# A nanobody against the Streptomyces ATP-grasp target RiPP

Target sequence: MISHVTIDQRDVTYDPRAEQAALPVTIHHRDGVTQPSVLVMDPGQMELYAIQLEQAIAKRKASREAVVR

Starting nanobody, numbered sequentially along the chain: QVQLQESGGGLVQAGGSLKLSCTASGLTSSIYYMGWFRQIARKKREFVASIWTTSGSTNYLDSVKGRFIISRDDAKNTLYLQMNSLKPEDTAVYYCAAIERPSSGSGIYVFSYWGQGTQVTVSS

Here is the predicted structure of the unmutated complex.
Amino acid sequence: MISHVTIDQRDVTYDPRAEQAALPVTIHHRDGVTQPSVLVMDPGQMELYAIQLEQAIAKRKASREAVVR
Amino acid sequence: QVQLQESGGGLVQAGGSLKLSCTASGLTSSIYYMGWFRQIARKKREFVASIWTTSGSTNYLDSVKGRFIISRDDAKNTLYLQMNSLKPEDTAVYYCAAIERPSSGSGIYVFSYWGQGTQVTVSS
């Protein structure tokens, strides 16, 4: 049974022939077994995820600014 | 089904070189992404290098960049790892691994095919 997925500390790579990026990840199972893997993304997904991460960063900034009074 | 078999391991002095080979057989046209991993005694298996079968684009563990070169011969269905400037800390069992071409576009794809490993021992 899968517990969680972690992002590995290696660079993302992009293959212009496949028009796909590979982000190295590791699948962790509840019994401690791990499976090396890659998250494959097309260009549209890369752009979407970048926007979503920018939104999360903006929310963090707003939360921190609200505390500084 | 894909079967992977490593060869080329052995004993080498520090500063030396070795070239590992991994021959793929079976439904090899479905292989999409390949890599080398290593198992140092009593440690977790560690990524070493990977290559896209389409373009030949590569990725490396930081500690091996500039010393190791991954390559592939499509005609022979063989993956290589040229290991130069070897250090004692490179001593490990080296495994060849592969990801099968996905049926859908994006998502998480597992290294599901593994060889049995070849021992590399670097003496000081």
């Amino acid at each position: 049974m899968i517990s969680h997925v972690t992002i590995d500390q290696r660079d993302v790579t992009y293959d212009p022939r496949a028009e796909q990026a590979a982000l190295p990840v590791t699948i962790h199972h509840r019994d401690g077994v791990t499976q090396p893997s890659v998250l494959v993304m097309d260009p549209g997904q890369m752009e979407l995820y970048a926007i979503q991460l920018e939104q999360a960063i903006a929310k963090r900034k707003a939360s921190r600014e609200a505390v500084v009074r | 089904q894909v079967q992977l078999q490593e060869s080329g391991g052995g004993l080498v002095q520090a500063g030396g070189s070795l070239k590992l080979s991994c021959t793929a057989s079976g439904l090899t046209s479905s292989i999409y992404y390949m890599g080398w991993f290593r198992q140092i005694a009593r440690k977790k298996r560690e990524f070493v290098a990977s290559i896209w079968t389409t373009s030949g684009s590569t990725n490396y563990l930081d500690s091996v960049k500039g010393r190791f070169i991954i390559s592939r011969d499509d005609a022979k269905n063989t993956l290589y790892l040229q290991m130069n400037s070897l250090k004692p800390e490179d001593t490990a069992v080296y495994y060849c691994a592969a990801i099968e071409r996905p049926s859908s576009g994006s998502g998480i794809y597992v290294f599901s095919y593994w060889g049995q490993g070849t021992q590399v021992t670097v003496s000081s």

Nothing was measured in a laboratory, and every structure and effect described here is a computed prediction.

## CDR2 and its neighbours

Step 1 was S55->D/N59->Y/G107->R, a much weaker predicted binder than the starting design. In CDR2, S55 had hydrogen-bonded to target D15 and N59 to the backbone of target D11, while G107 in CDR3 had paired backbone to backbone with target V40. The variant could not be placed reliably. An aspartate beside D15 may have been repelled, but the three effects could not be separated.

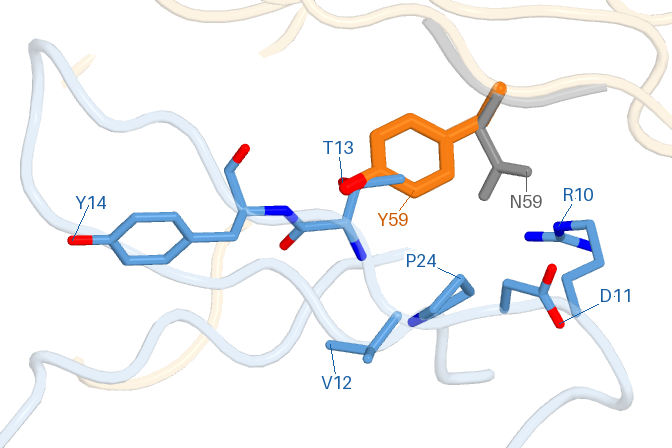
N59->Y near target D11 and T13, overlaid on the earlier pose, with the old side chain gray, the new one orange and target residues blue. In every panel, a dashed line is a polar contact in that particular model; some don't hold up in repeat predictions, and the text doesn't count them.

Step 2, Y33->L/T54->Y/G107->I, was likely very detrimental to binding. Y33 in CDR1 had rested against target V38, and T54 had hydrogen-bonded to target D15 and R17. No dependable pose emerged. Shrinking the first side chain and enlarging the other two may have spoiled a close fit.

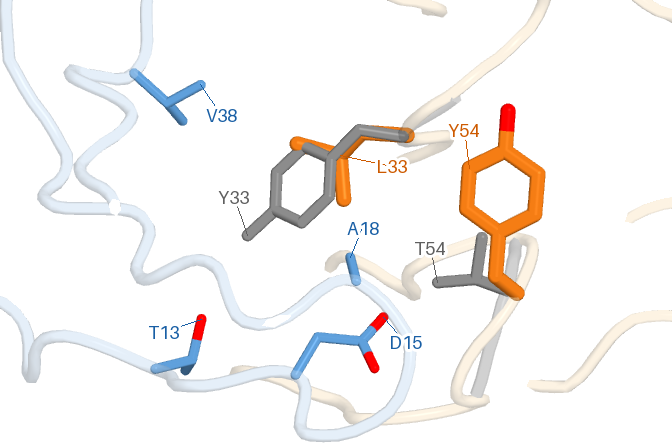
T54->Y and Y33->L near target D15 and V38, overlaid on the earlier pose.

## CDR3 along the target strand

In step 3, P102->F/V110->T was predicted to strengthen binding. P102 had made no lasting contact, whereas F102 lay against target Q20, V38 and V40. T110 kept valine's contact with target Q35 and, being similar in shape but bearing a hydroxyl, added a hydrogen bond to target S37. Either gain may have outweighed the loss of binder Y32's hydrogen bond to Q20. Both substitutions were carried forward.

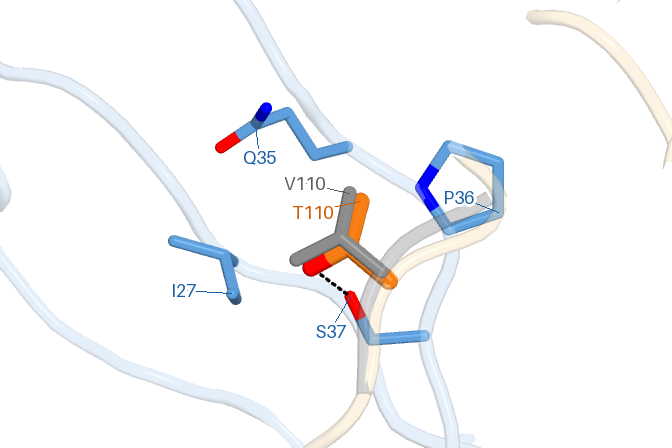
V110->T beside target Q35, P36 and S37.

With F102->W/I108->W/T110->K in step 4, the predicted association deteriorated sharply from the best design so far. I108 had nestled among target V5, I27 and L39, a hydrophobic cluster that may have had no room for tryptophan. The two new contributors, F102 and T110, were also replaced by larger residues, and the binding mode became uncertain.

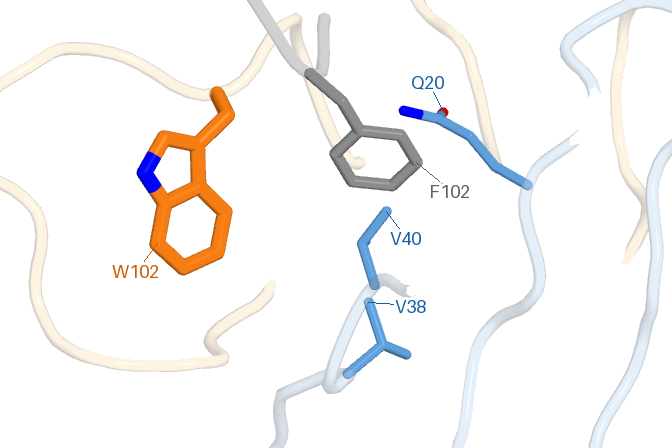
F102->W near target Q20, V38 and V40, overlaid on the earlier pose.

Step 5, Y33->R/S55->A/F111->L, gave a much weaker predicted binder with no trustworthy pose. Y33 had covered target A22 and V38, a nonpolar surface poorly suited to a charge. Alanine could not supply S55's hydrogen bond to target D15, and leucine lacked the ring that F111 had laid against target P36.

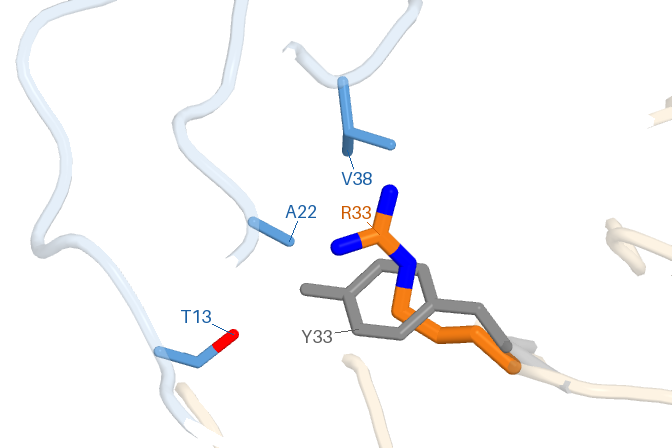
Y33->R near target A22 and V38, overlaid on the earlier pose.

Step 6, S106->R/Y109->S, was likely highly detrimental to binding. S106 had hydrogen-bonded to Q45 in a target helix. Y109 had paired with the backbone of target V38 while covering V40. Serine could in principle keep that pairing but would offer little cover, which may partly explain why the complex was no longer well defined.

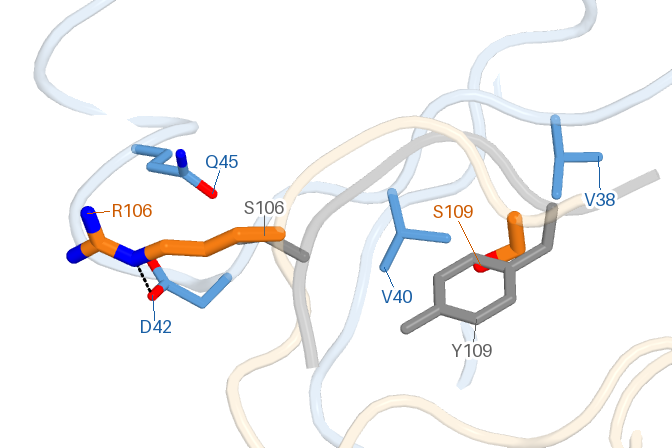
Y109->S and S106->R with target V38, V40 and Q45.

## The target's D15 and R17

In step 7, T54->I/S55->F was predicted to weaken binding. Both original hydroxyls had hydrogen-bonded to target D15. I54 made no stable contact, and F55 merely leaned against D15 and R17. Binder W52 also lost its hydrogen bond to target T13, and F102 its contact with target Q20. Nonpolar contact was apparently a poor exchange for both partners of the carboxylate.

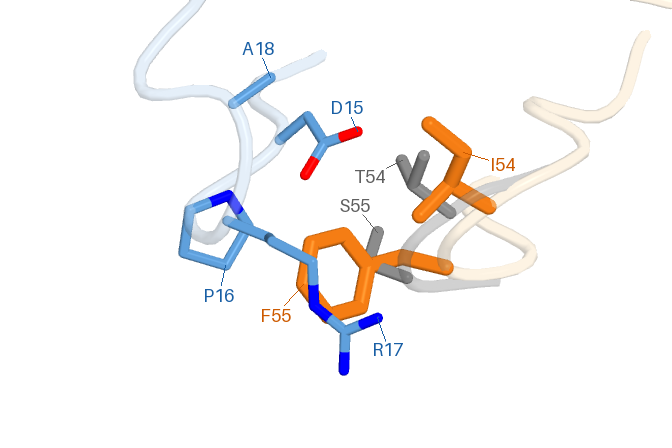
S55->F and T54->I beside target D15 and R17.

With S55->Y/F102->Y in step 8, the predicted association held about level, and the pair was not kept. Y55 gave up the bond to target D15 and lay against R17, while Y102 lost the phenylalanine's contacts. Possibly in compensation, binder W52 reached target A18, S57 bonded to the backbone of target Y14, and R101 bonded to target Q20. The hydrogen bond from position 55 thus appeared dispensable in this setting, with T54 still present.

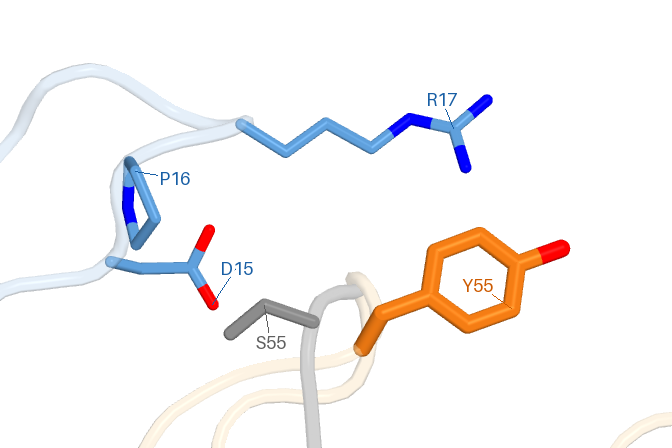
S55->Y beside target D15, P16 and R17.

Step 9, S57->R/G107->S, produced a much weaker predicted binder that could not be positioned with confidence. S57 had only grazed target Y14, and G107 had paired with target V40. Even serine might crowd a glycine site, although the long, charged R57 could equally have been responsible.

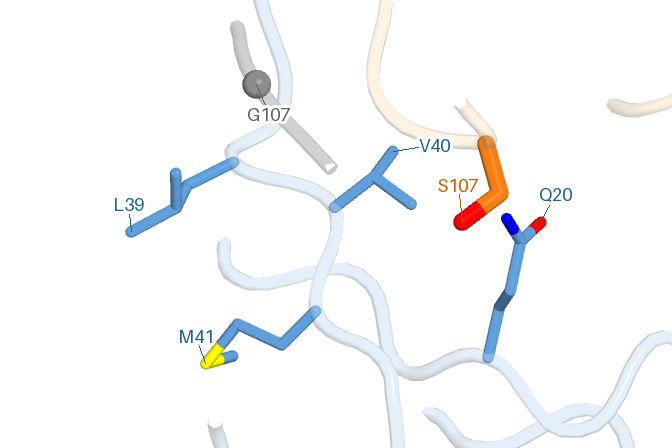
G107->S near target L39, V40 and M41, overlaid on the earlier pose.

Step 10, T54->S/S106->G, was likely beneficial for binding. The smaller S54 kept the hydrogen bond to target D15 and made a backbone hydrogen bond with R17. G106 gave up the bond to target Q45, and F102 lost its contacts, but binder S104 gained a backbone hydrogen bond to target Q20. Glycine may have let CDR3 settle differently, though this mixed exchange did not clearly explain the gain. The variant became the best design so far.

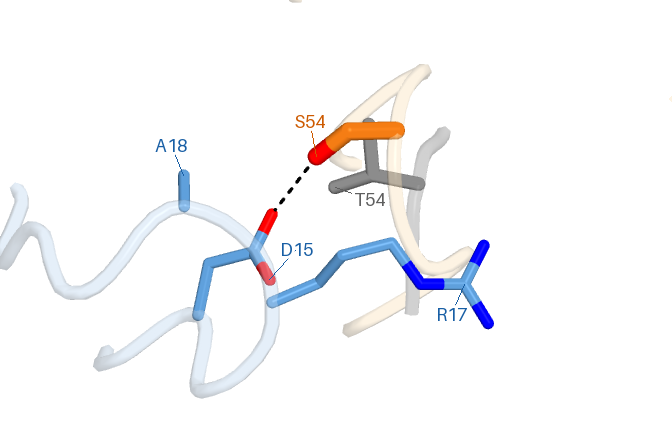
T54->S beside target D15, R17 and A18.

## The surface around target Q20 and V40

In step 11, S55->D/G105->H/G107->K was predicted to weaken binding greatly, and it left the pose unresolved. G105 had brushed target Q20, and G107 had paired with target V40. Large side chains at both glycines may have crowded or reshaped the loop, while D55 again put an acid where serine had bonded to target D15.

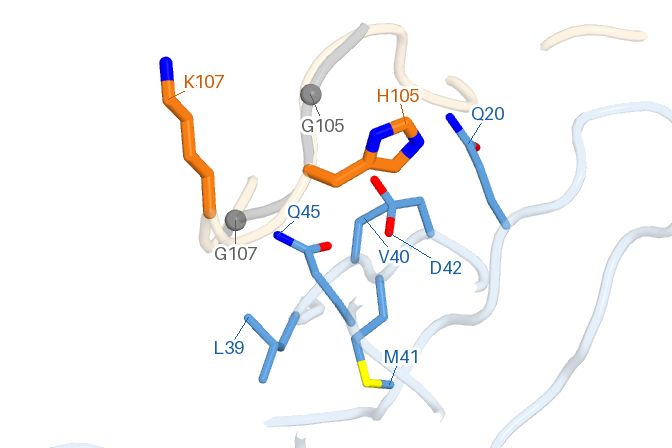
G105->H and G107->K with target Q20, V40 and Q45.

With Y32->L/Y33->V/Y109->R in step 12, the predicted association deteriorated severely. In the best design so far, Y32 had a hydrogen bond to target Q20, while Y33 and Y109 covered target V38 and V40. No credible pose remained, plausibly because the two valines had lost their aromatic partners.

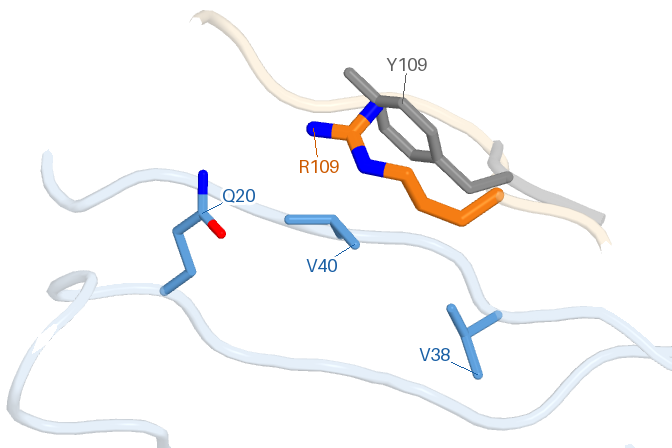
Y109->R with target Q20, V38 and V40.

Step 13, S55->T/S57->F/G107->Q, was a far weaker predicted binder. T55 touched target P16 instead of bonding to D15, and F57 only skimmed target Y14. Q107 retained the backbone bond to target V40, so that bond did not require glycine. Binder S104 lost its bond to target Q20, and new contacts from W52, F102 and G105 apparently did not compensate. The contacts left the size of the drop unexplained.

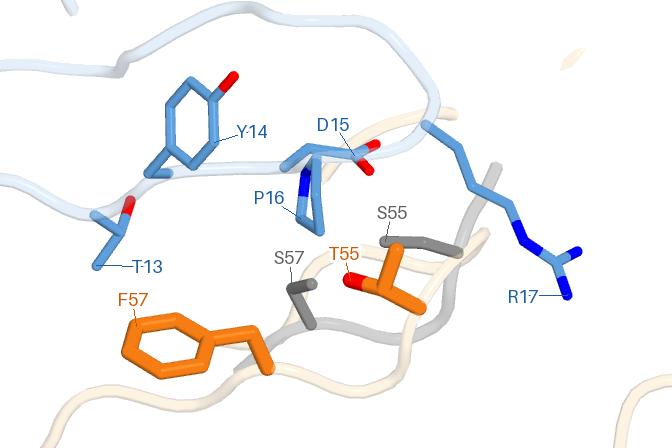
S55->T and S57->F beside target Y14, D15 and P16.

Step 14, S104->T/T110->A, was likely very detrimental to binding. T104 preserved the backbone bond to target Q20, and binder S54 gained contact with target R17. A110 still touched target Q35 but could not hydrogen-bond to S37. That loss pointed to the value of T110, although the branching of T104 might also have strained the loop.

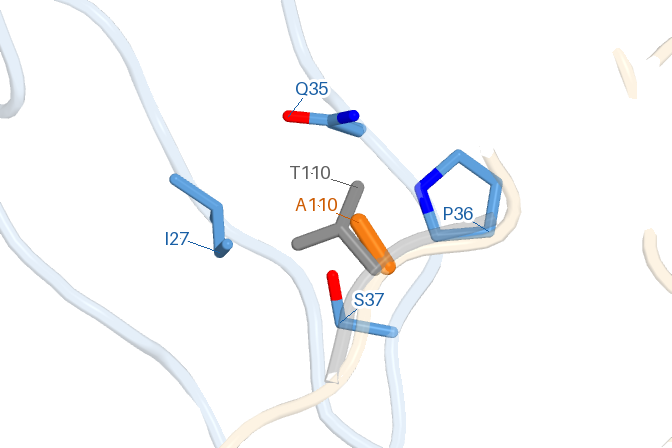
T110->A beside target Q35, P36 and S37.

In step 15, S55->R/G107->L was predicted to weaken binding substantially. Despite its complementary charge, R55 only rested against target D15 and P16, with no hydrogen bond. L107 kept the pairing with target V40, yet binder S104 again lost its bond to target Q20. As in step 13, a side chain at 107 may have shifted the neighbouring loop.

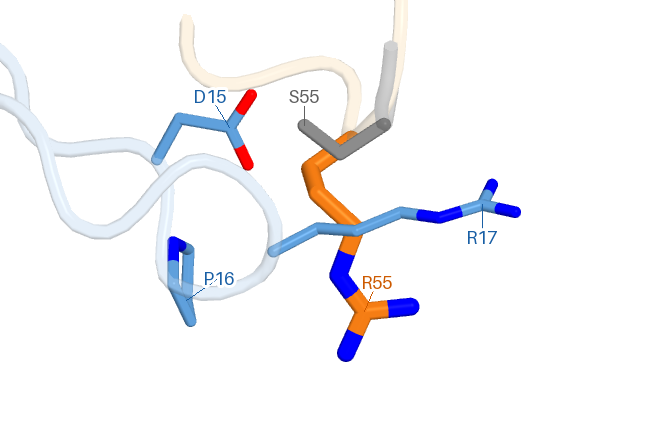
S55->R beside target D15, P16 and R17.

## The aromatic contacts and the interface rim

With W52->Y/F111->N in step 16, the predicted association deteriorated markedly, and no convincing pose was found. W52 had spanned target D15, Q20, A21 and A22, a patch that tyrosine would probably cover less fully. F111 had both paired with and covered target P36, and a small polar asparagine could hardly replace its ring.

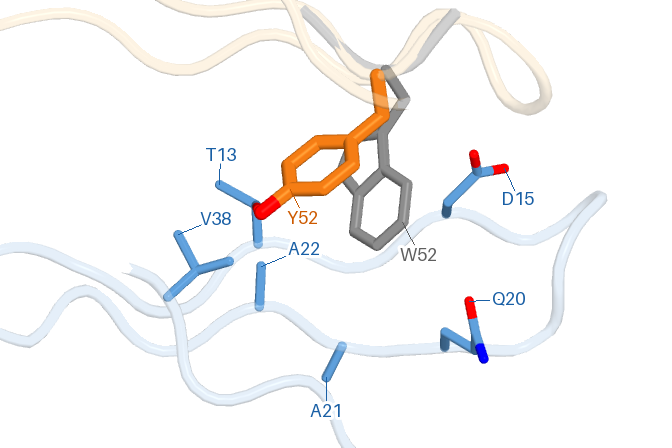
W52->Y near target D15, Q20, A21 and A22, overlaid on the earlier pose.

Step 17, S55->D/G106->S, was a much weaker predicted binder with an uncertain pose. G106 had made only glancing contact with target V40 and Q45. Because serine at 106 had been compatible with well-defined complexes earlier, repulsion between D55 and target D15 was the likelier cause.

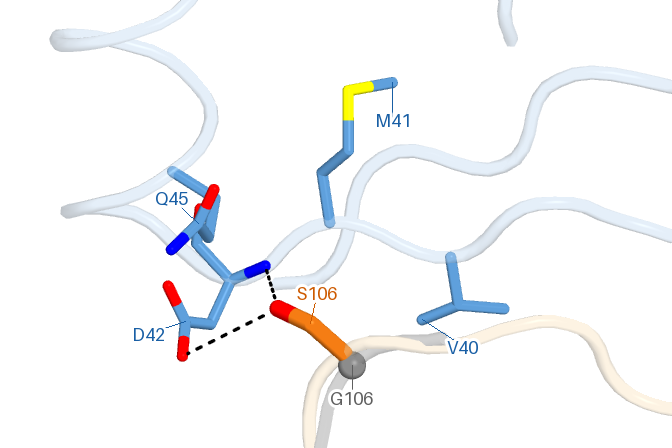
G106->S with target V40, D42 and Q45.

Step 18, S55->L/S104->Y/Y109->G, was likely highly detrimental to binding. Leucine removed a hydrogen-bond partner of target D15, and tyrosine added bulk where S104 had bonded to target Q20. Glycine removed the ring over target V40 and may have loosened the strand pairing. The variant had no reliable pose from which to apportion these effects.

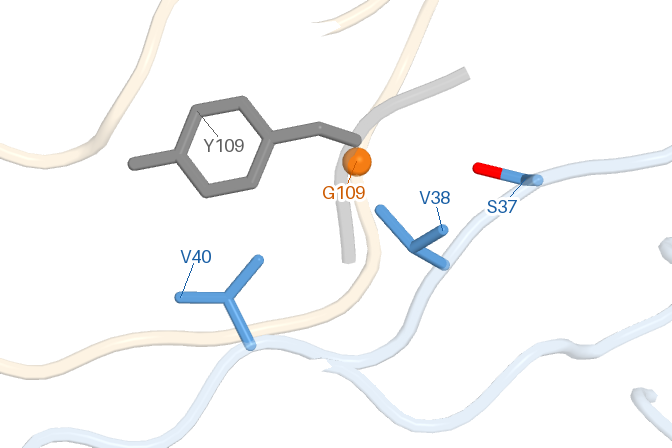
Y109->G with target S37, V38 and V40.

In step 19, Y32->P/S57->T/S112->D was predicted to strengthen binding. T57 settled against target T13, perhaps through its extra methyl group, and D112 came lightly into contact with target Q35. P32 gave up the bond to target Q20, as did binder S104. Meanwhile Y33 gained contact with target A22, S54 with R17 and F102 with V38. Closer packing may have outweighed the lost bonds, but no single substitution could be credited. All three were kept.

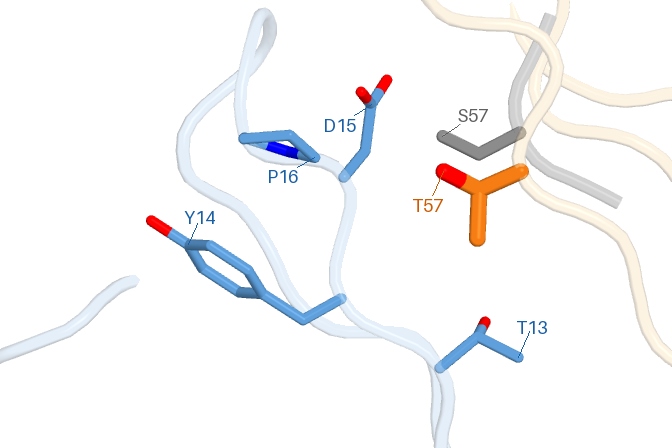
S57->T beside target T13, Y14 and D15.

## What the target wants

The best design overall carried Y32->P/T54->S/S57->T/P102->F/S106->G/V110->T/S112->D. It had a confidently modelled interface and was predicted to bind far better than the start.

Final sequence: QVQLQESGGGLVQAGGSLKLSCTASGLTSSIPYMGWFRQIARKKREFVASIWTSSGTTNYLDSVKGRFIISRDDAKNTLYLQMNSLKPEDTAVYYCAAIERFSSGGGIYTFDYWGQGTQVTVSS

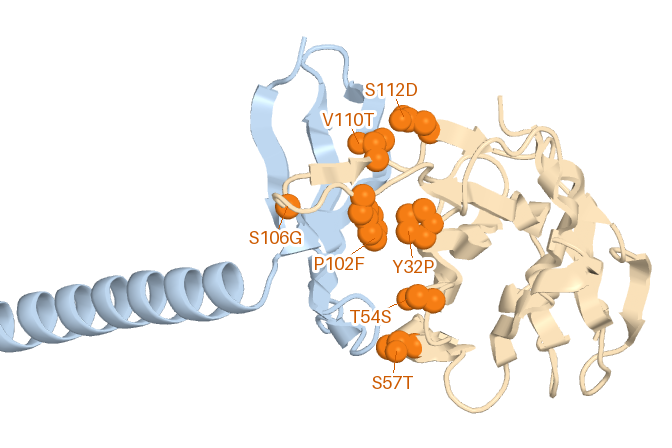
The final complex, with the target pale blue, the binder pale orange and side chains that differ from the start as orange spheres.

The predictions favored a CDR3 that paired with the target strand, through backbone bonds from binder G107, Y109 and F111 to target V40, V38 and P36. They favored aromatic cover for those same target residues, from binder Y33, F102, Y109 and F111, with framework F37 and W114 also against P36. Aliphatic I108 suited the cluster of target V5, I27 and L39, and the hydroxyl of T110 suited target S37.

In CDR2, they favored the broad ring of W52 over target Q20 to A22, small hydroxyl residues at 54 and 55 for target D15, and T57 and N59 beside target T13. The side-chain hydrogen bonds from binder positions 32 and 106 appeared expendable.

The predictions argued against an acid at binder position 55, losing both hydroxyls near target D15, any tested replacement of G107, and small or charged residues in place of the aromatics at 33, 109 and 111. Since every step combined substitutions, these preferences remained inferences about individual positions.